Reworking a nanobody against a TfoX N-terminal domain

The target is a TfoX N-terminal domain-containing protein from Terriglobia: MPNKKEYLEFVTDWLAPLGEISERGMMGGHVLYCDGVVFALVANNVLYLKADDVTRPRFEALGLGPFRPFPDNPGTMQFHLPPAEFFEDSEVMEEWGWAAVEVGRRAQAKRKPKGPRGRKKK

The starting nanobody, numbered sequentially along its chain: DVQLVESGGGVVQPGGSLRLSCVASGYTVSRYSHGWYRQAPGKEREKVAHILINGVTRYADSAKGRFTISRDESKNTVYLQMNSLRPEDTAAYYCRARDLAGRAEYWGQGTLVTVSS

Here is the predicted structure of the unmutated complex.
Amino acid sequence: MPNKKEYLEFVTDWLAPLGEISERGMMGGHVLYCDGVVFALVANNVLYLKADDVTRPRFEALGLGPFRPFPDNPGTMQFHLPPAEFFEDSEVMEEWGWAAVEVGRRAQAKRKPKGPRGRKKK
Amino acid sequence: DVQLVESGGGVVQPGGSLRLSCVASGYTVSRYSHGWYRQAPGKEREKVAHILINGVTRYADSAKGRFTISRDESKNTVYLQMNSLRPEDTAAYYCRARDLAGRAEYWGQGTLVTVSS
């Protein structure tokens, strides 16, 4: 099911307190960025937040199931449902949204090729 | 039992400073988000500041640059440092705690701040 434009606009507006929210189409959905950092995705008109080993226990404690975009990736649950309160309370949105952005920053740092180490001494 | 006890209110001249304390019991402050709210006579209660579980802080426009919310895990306490106080800051100040999902919410009984010459 393709994402509705109205849903994407609602989500983008709701998430705006986190920073500059942008989206990019992908097969079957959209990836969301906050200030250029991947932190969420939208598939079948459902928002999922990026998670890692630091944050995943929070999702699991509340029974917030993972999105499985790739069947051969059982050791890395990268995106999870937010709690329902995420869309009802802006403080809950900021709490979980900022955590997802931090996950994205950690993931981005791991994937960037390390350029030559700059020993900038004058 | 979750309890929040505010203290540190009082009477202060314009331009003065106060530090409000919110001592928590029954939970660890780093596991909940906290907010400071105020209610002046005849007005609706309004949020002044909040601090998320991850430590991110937000301020109402009326408080930015003058007030600082913080927490100290060793004392299980949330603070509101109020500087450059104005008569319009006169209100009862309340501490609020909220769990990670926003499903449980707790309030203190309040502490009175009066800013007058």

Every structure and binding effect here is a computed prediction, not a measurement.

What do R98Y and G102L do to the predicted strength of the complex? In the nanobody's CDR3, R98 forms salt bridges with the target's D89 and E91, while G102 grazes its V92. They weaken it greatly, leaving no reliable pose. Tyrosine cannot replace arginine's positive charge, and leucine may crowd the space glycine leaves open.

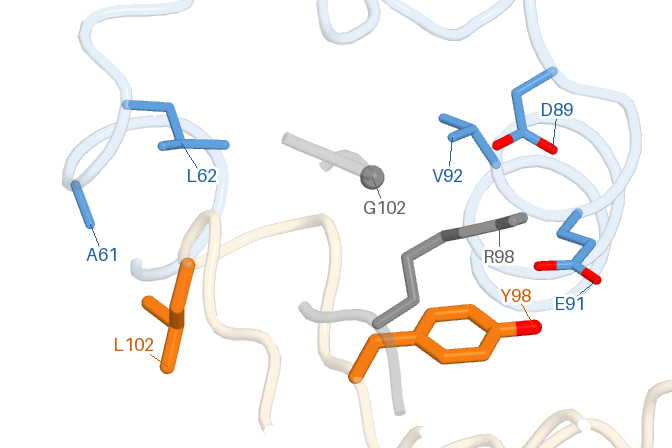
R98Y and G102L near target D89, E91 and V92, with old side chains gray, new ones orange and target residues blue. Throughout, dashed lines are the polar contacts of just the one model drawn; the text counts only contacts that most of the models share.

Is R98F with A101E a predicted gain, loss or neutral change? This variant replaces the same arginine and a CDR3 alanine that brushes the target's L62, P83, E85, V92 and W96. It is a large loss, with no dependable pose. Removing a positive charge and adding a negative one probably both suit this acidic surface poorly.

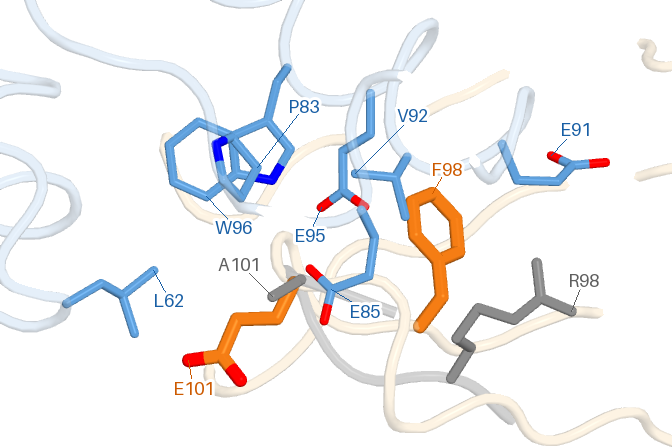
A101E and R98F near target E85, E91 and W96.

Are I53F and G102Y a predicted upgrade over the current lead, still the starting design? I53 in CDR2 rests against the target's E95 and makes a backbone hydrogen bond to it, and G102 lies beside target V92. No, they are a steep downgrade, and the nanobody finds no settled position. Either new ring may be too bulky.

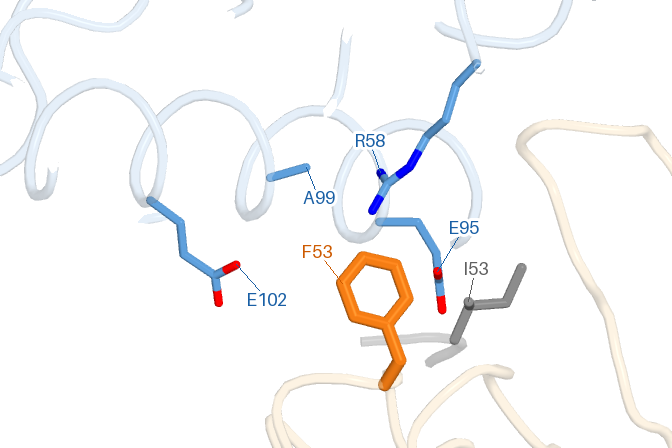
I53F near target E95, A99 and E102.

Does predicted binding go down after R58K and L100S? The nanobody's R58, in CDR2, pairs with target E94. Its L100, in CDR3, lies against the target's R58, E95 and W96, with a backbone hydrogen bond to W96. Yes, it drops sharply, and no convincing pose emerges. Lysine keeps the charge, so polar serine beside the tryptophan is a plausible, though unproven, cause.

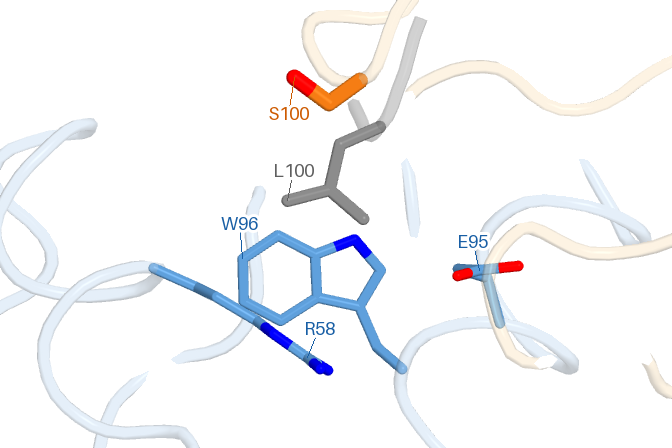
L100S overlaid on the earlier design's pose, near target R58, E95 and W96.

Would S33A and L52P be expected to raise or lower binding? S33 in CDR1 just reaches the target's E91, and L52 in CDR2 sits against its E94 and E95. Lower it, most likely, and the pose becomes uncertain. Proline may distort the CDR2 backbone while giving up leucine's contact with the target helix.

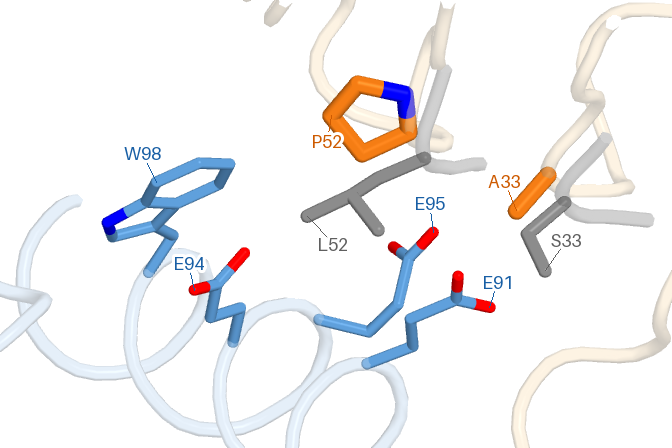
L52P and S33A near target E91, E94 and E95.

Which is predicted to bind more tightly, the current lead or a variant with L100R and A101L? Both positions face the target's W96, which L100 presses against and A101 only skims. The lead, by a wide margin, as the variant has no trustworthy pose. Arginine at 100 would approach the target's own R58, so charge repulsion may be responsible.

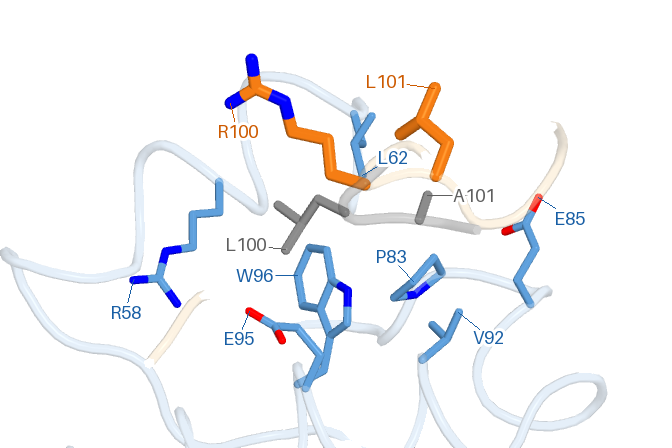
L100R and A101L overlaid on the earlier design's pose, near target R58, L62 and W96.

What does L100R do to the modelled complex when paired with S33A instead? The substitutions remove the leucine against target W96 and the serine near target E91. They weaken it severely, again without a clear pose. Two different pairings now cast suspicion on arginine at 100, although neither tests it alone.

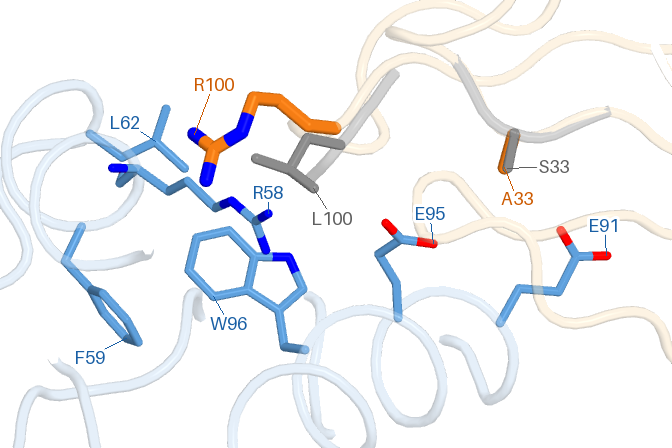
L100R and S33A overlaid on the earlier design's pose, near target R58, E91 and W96.

Do I53N and R103K make a predicted gain, a loss or no difference? I53 contacts the target's E95, while R103 in CDR3 lies along its E85 and forms a salt bridge there. They make a heavy loss, and the placement is unreliable. Asparagine offers less nonpolar surface, and lysine may not reproduce arginine's reach and geometry.

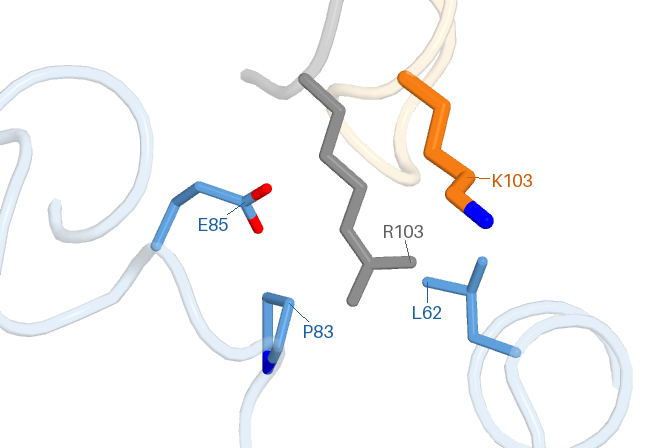
R103K near target L62, P83 and E85.

Is S33G with L100A a predicted upgrade? Both shrink side chains, one at the edge of target E91 and one against the target's R58, E95 and W96. No, it is a major downgrade with no firm pose. Glycine may loosen CDR1, or this design may have too little other packing to spare the leucine.

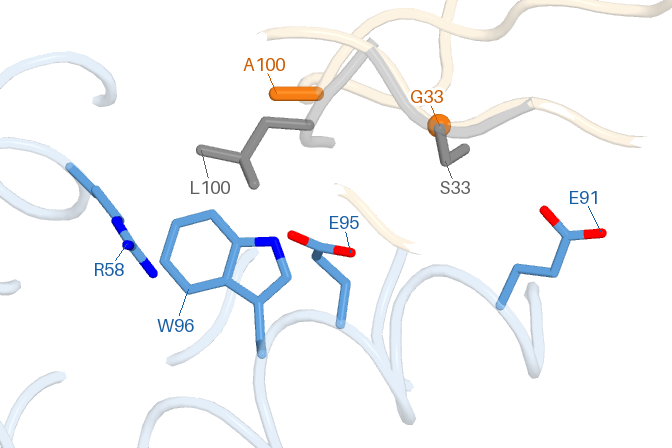
L100A and S33G overlaid on the earlier design's pose, near target R58, E91 and W96.

Does predicted binding fall with N54V and A101L? N54 in CDR2 makes a backbone hydrogen bond to the target's E95, and A101 hovers over the patch around its L62, P83 and W96. No, it rises, and this variant becomes the current lead. V54 keeps the hydrogen bond and reaches target E102, while L101 settles against the target's L62, P83, E85 and W96. Nanobody L52 gains contact with target W98, and R103 stops packing against E85 but keeps the salt bridge. Leucine probably fills space that alanine left empty, though valine may share the credit.

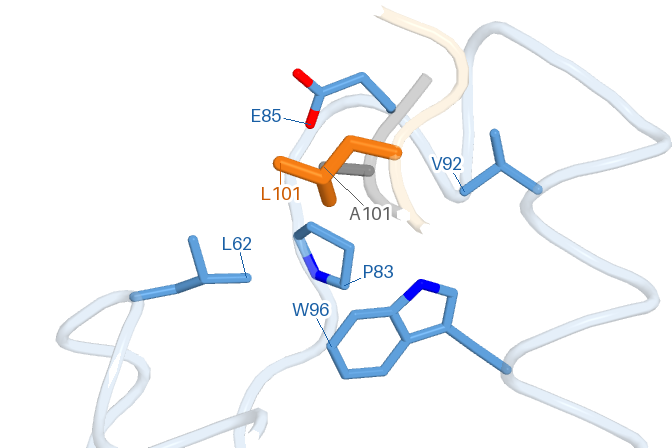
A101L near target L62, P83, E85 and W96.

Should R98K and R103V raise or lower predicted binding? The nanobody's R98 pairs with target D89 and E91, and its R103 with target E85. Lower it, in all likelihood. K98 keeps its salt bridges, but V103 hardly reaches E85. Losing that charge pair is the simplest explanation, although lysine may also be a poorer fit at 98.

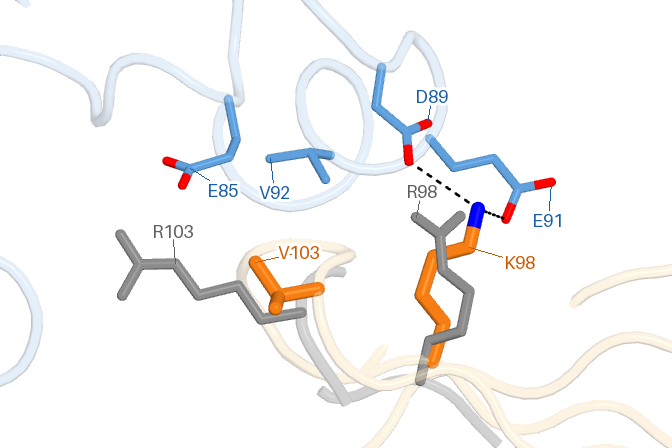
R98K and R103V near target E85, D89 and E91.

Which should bind more tightly in the model, the current lead or its L100V and L101I variant? These leucines flank the target's W96, with L100 also against its R58 and E95, and L101 against its L62, P83 and E85. Neither, as they look equivalent, so the lead stays. V100 lets go of E95 but keeps the backbone hydrogen bond, and I101 packs only against P83 and E85. Modest reshaping seems tolerable when both side chains remain nonpolar.

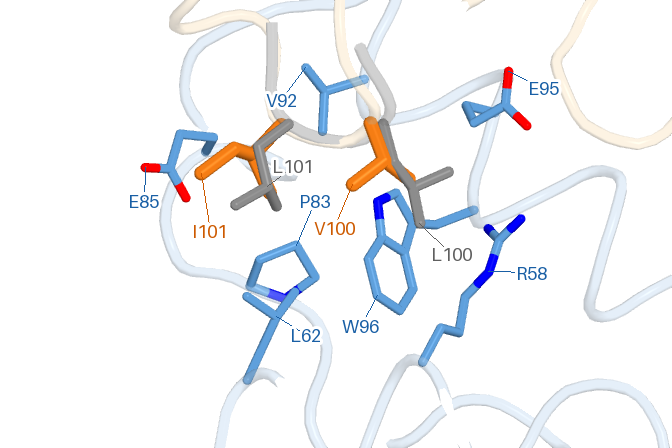
L101I and L100V near target R58, P83, E85 and W96.

What do R58K and L100A do to the predicted strength of the complex? In the current lead, nanobody R58 pairs with target E94, leans on target W98 and hydrogen bonds to the backbone of target P17. L100 still meets the target's R58, E95 and W96. They strengthen it, and both are carried forward. K58 retains only the salt bridge, while A100 keeps its contact and backbone hydrogen bond with W96. The thinner contacts do not explain the gain. Both substitutions appeared in poorer variants earlier, so context matters, and perhaps L101 now supplies enough packing.

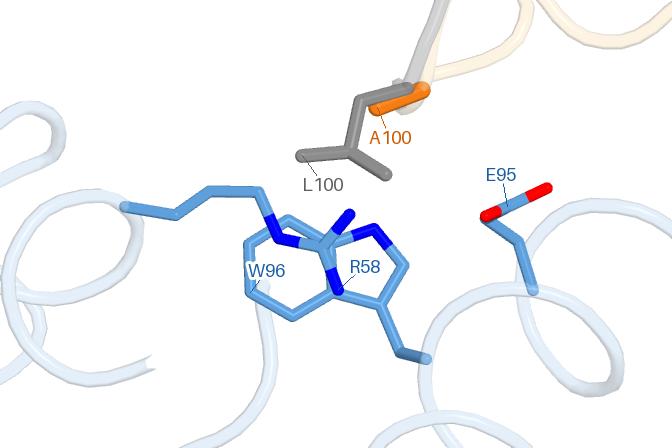
L100A near target R58, E95 and W96.

Is R98H with G102F a gain, a loss or neutral for predicted binding? The nanobody's R98 bridges to target D89 and E91 and packs against the latter, while G102 lightly touches target D89 and V92. It is a large loss. H98 still contacts and hydrogen bonds to E91, but its salt bridges are gone, as is the one between R103 and target E85. F102 merely grazes target L62. Mostly uncharged histidine is probably a poor stand-in for arginine, and phenylalanine may displace the loop.

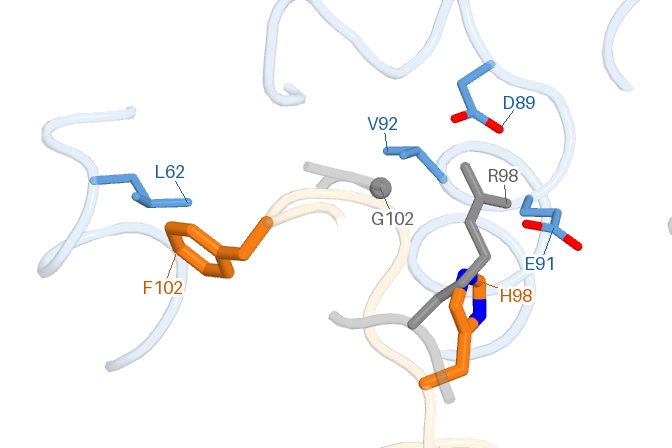
R98H and G102F near target L62, D89, E91 and V92.

Are L52F and A104L a predicted upgrade over the current lead? L52 rests on the target's E95 and W98, while A104 in CDR3 has no consistent target contact. Yes, and this variant takes over as the lead. F52 spans the target's E94, E95 and W98, and V54 now touches W98 too, although nanobody R98 loses its packing against target E91. The broader ring likely covers the helix better. L104 stays clear of the target, but could contribute indirectly.

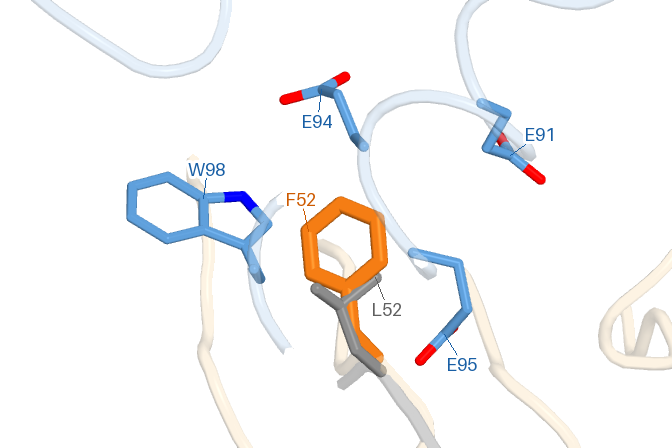
L52F near target E94, E95 and W98.

Does predicted binding go down with F52N and L101D? F52 covers the target's E94, E95 and W98, and L101 occupies the patch formed by its L62, P83, E85 and W96. Yes, it plunges, and no credible pose remains. Both sites probably need nonpolar surface, and aspartate would also bring a negative charge next to E85.

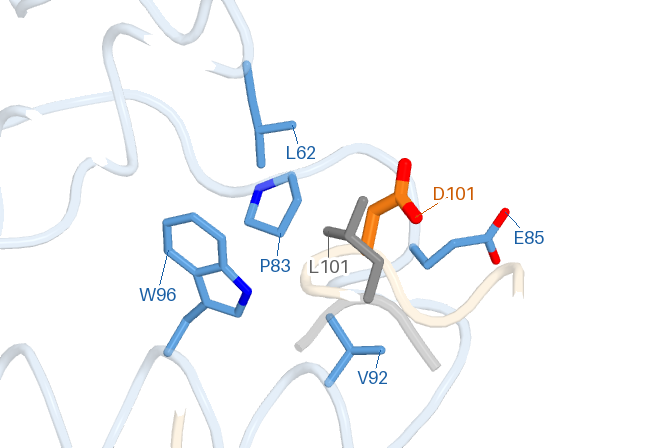
L101D near target L62, P83, E85 and W96.

Would F52G and L101F be expected to raise or lower binding? One removes the ring beside target W98, and the other enlarges the side chain against target L62 and W96. Lower it substantially, with the pose left unresolved. Glycine offers no side chain to cover the helix, and phenylalanine may be too large for leucine's place.

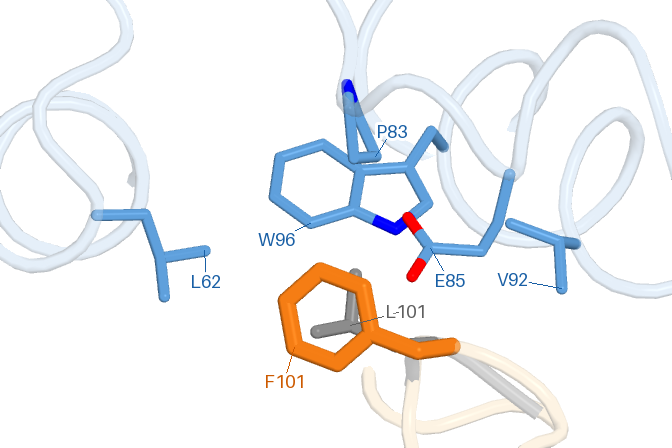
L101F near target L62, P83, E85 and W96.

Which is predicted to bind more tightly, the current lead or a variant with V54R and L101F? V54 makes a backbone hydrogen bond to target E95 and nestles against the target's W98, A99 and E102, while L101 sits by its L62 and W96. The lead, by far, and the variant cannot be placed with confidence. Phenylalanine at 101 is again a suspect, but arginine may also be too long for valine's spot, despite the nearby glutamates.

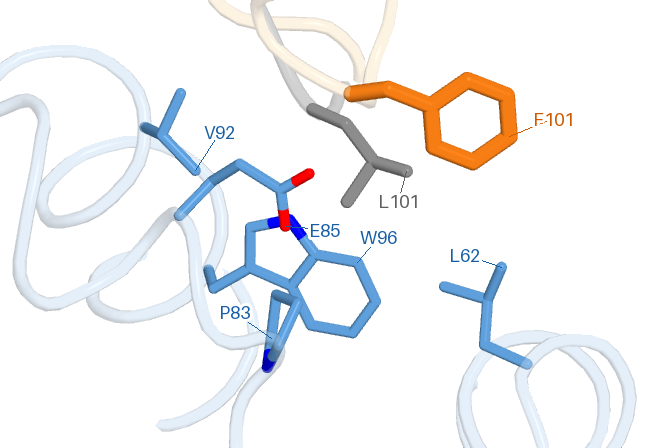
L101F overlaid on the earlier design's pose, near target L62, P83 and W96.

The best design overall carries L52F, N54V, R58K, L100A, A101L and A104L. It has a confidently modelled interface and is predicted to bind far better than the start.

Its sequence is: DVQLVESGGGVVQPGGSLRLSCVASGYTVSRYSHGWYRQAPGKEREKVAHIFIVGVTKYADSAKGRFTISRDESKNTVYLQMNSLRPEDTAAYYCRARDALGRLEYWGQGTLVTVSS

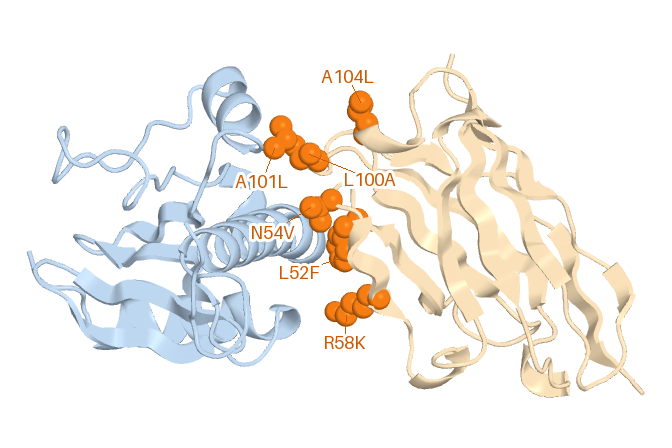
The whole final complex, with the target pale blue, the nanobody pale orange and side chains that differ from the start as orange spheres.

For this target, the predictions favor positive charges facing its acidic residues. The nanobody's framework K47 and CDR3 R96 pair with target E91, R98 with D89 and E91, K58 with E94, and R103 with E85. Arginine looks the safest choice at 98 and 103, while 58 can take lysine.

Around those charges, the predictions favor well-fitted nonpolar side chains. Nanobody F52, I53, V54 and V56 cover the target helix from E94 to E102, with H50 against target E91. Leucine at 101 suits the target's L62, P83 and W96, and a small nonpolar residue can then serve at 100. Backbone hydrogen bonds tie positions 53 and 54 to target E95, and position 100 to target W96.

The predictions argue against uncharged residues at nanobody position 98, bulk at 102, serine or arginine at 100, and acids or phenylalanine at 101. Proline, glycine and asparagine look unpromising at 52, as do phenylalanine and asparagine at 53 and arginine at 54. Every variant changed two positions at once, so each preference remains an inference.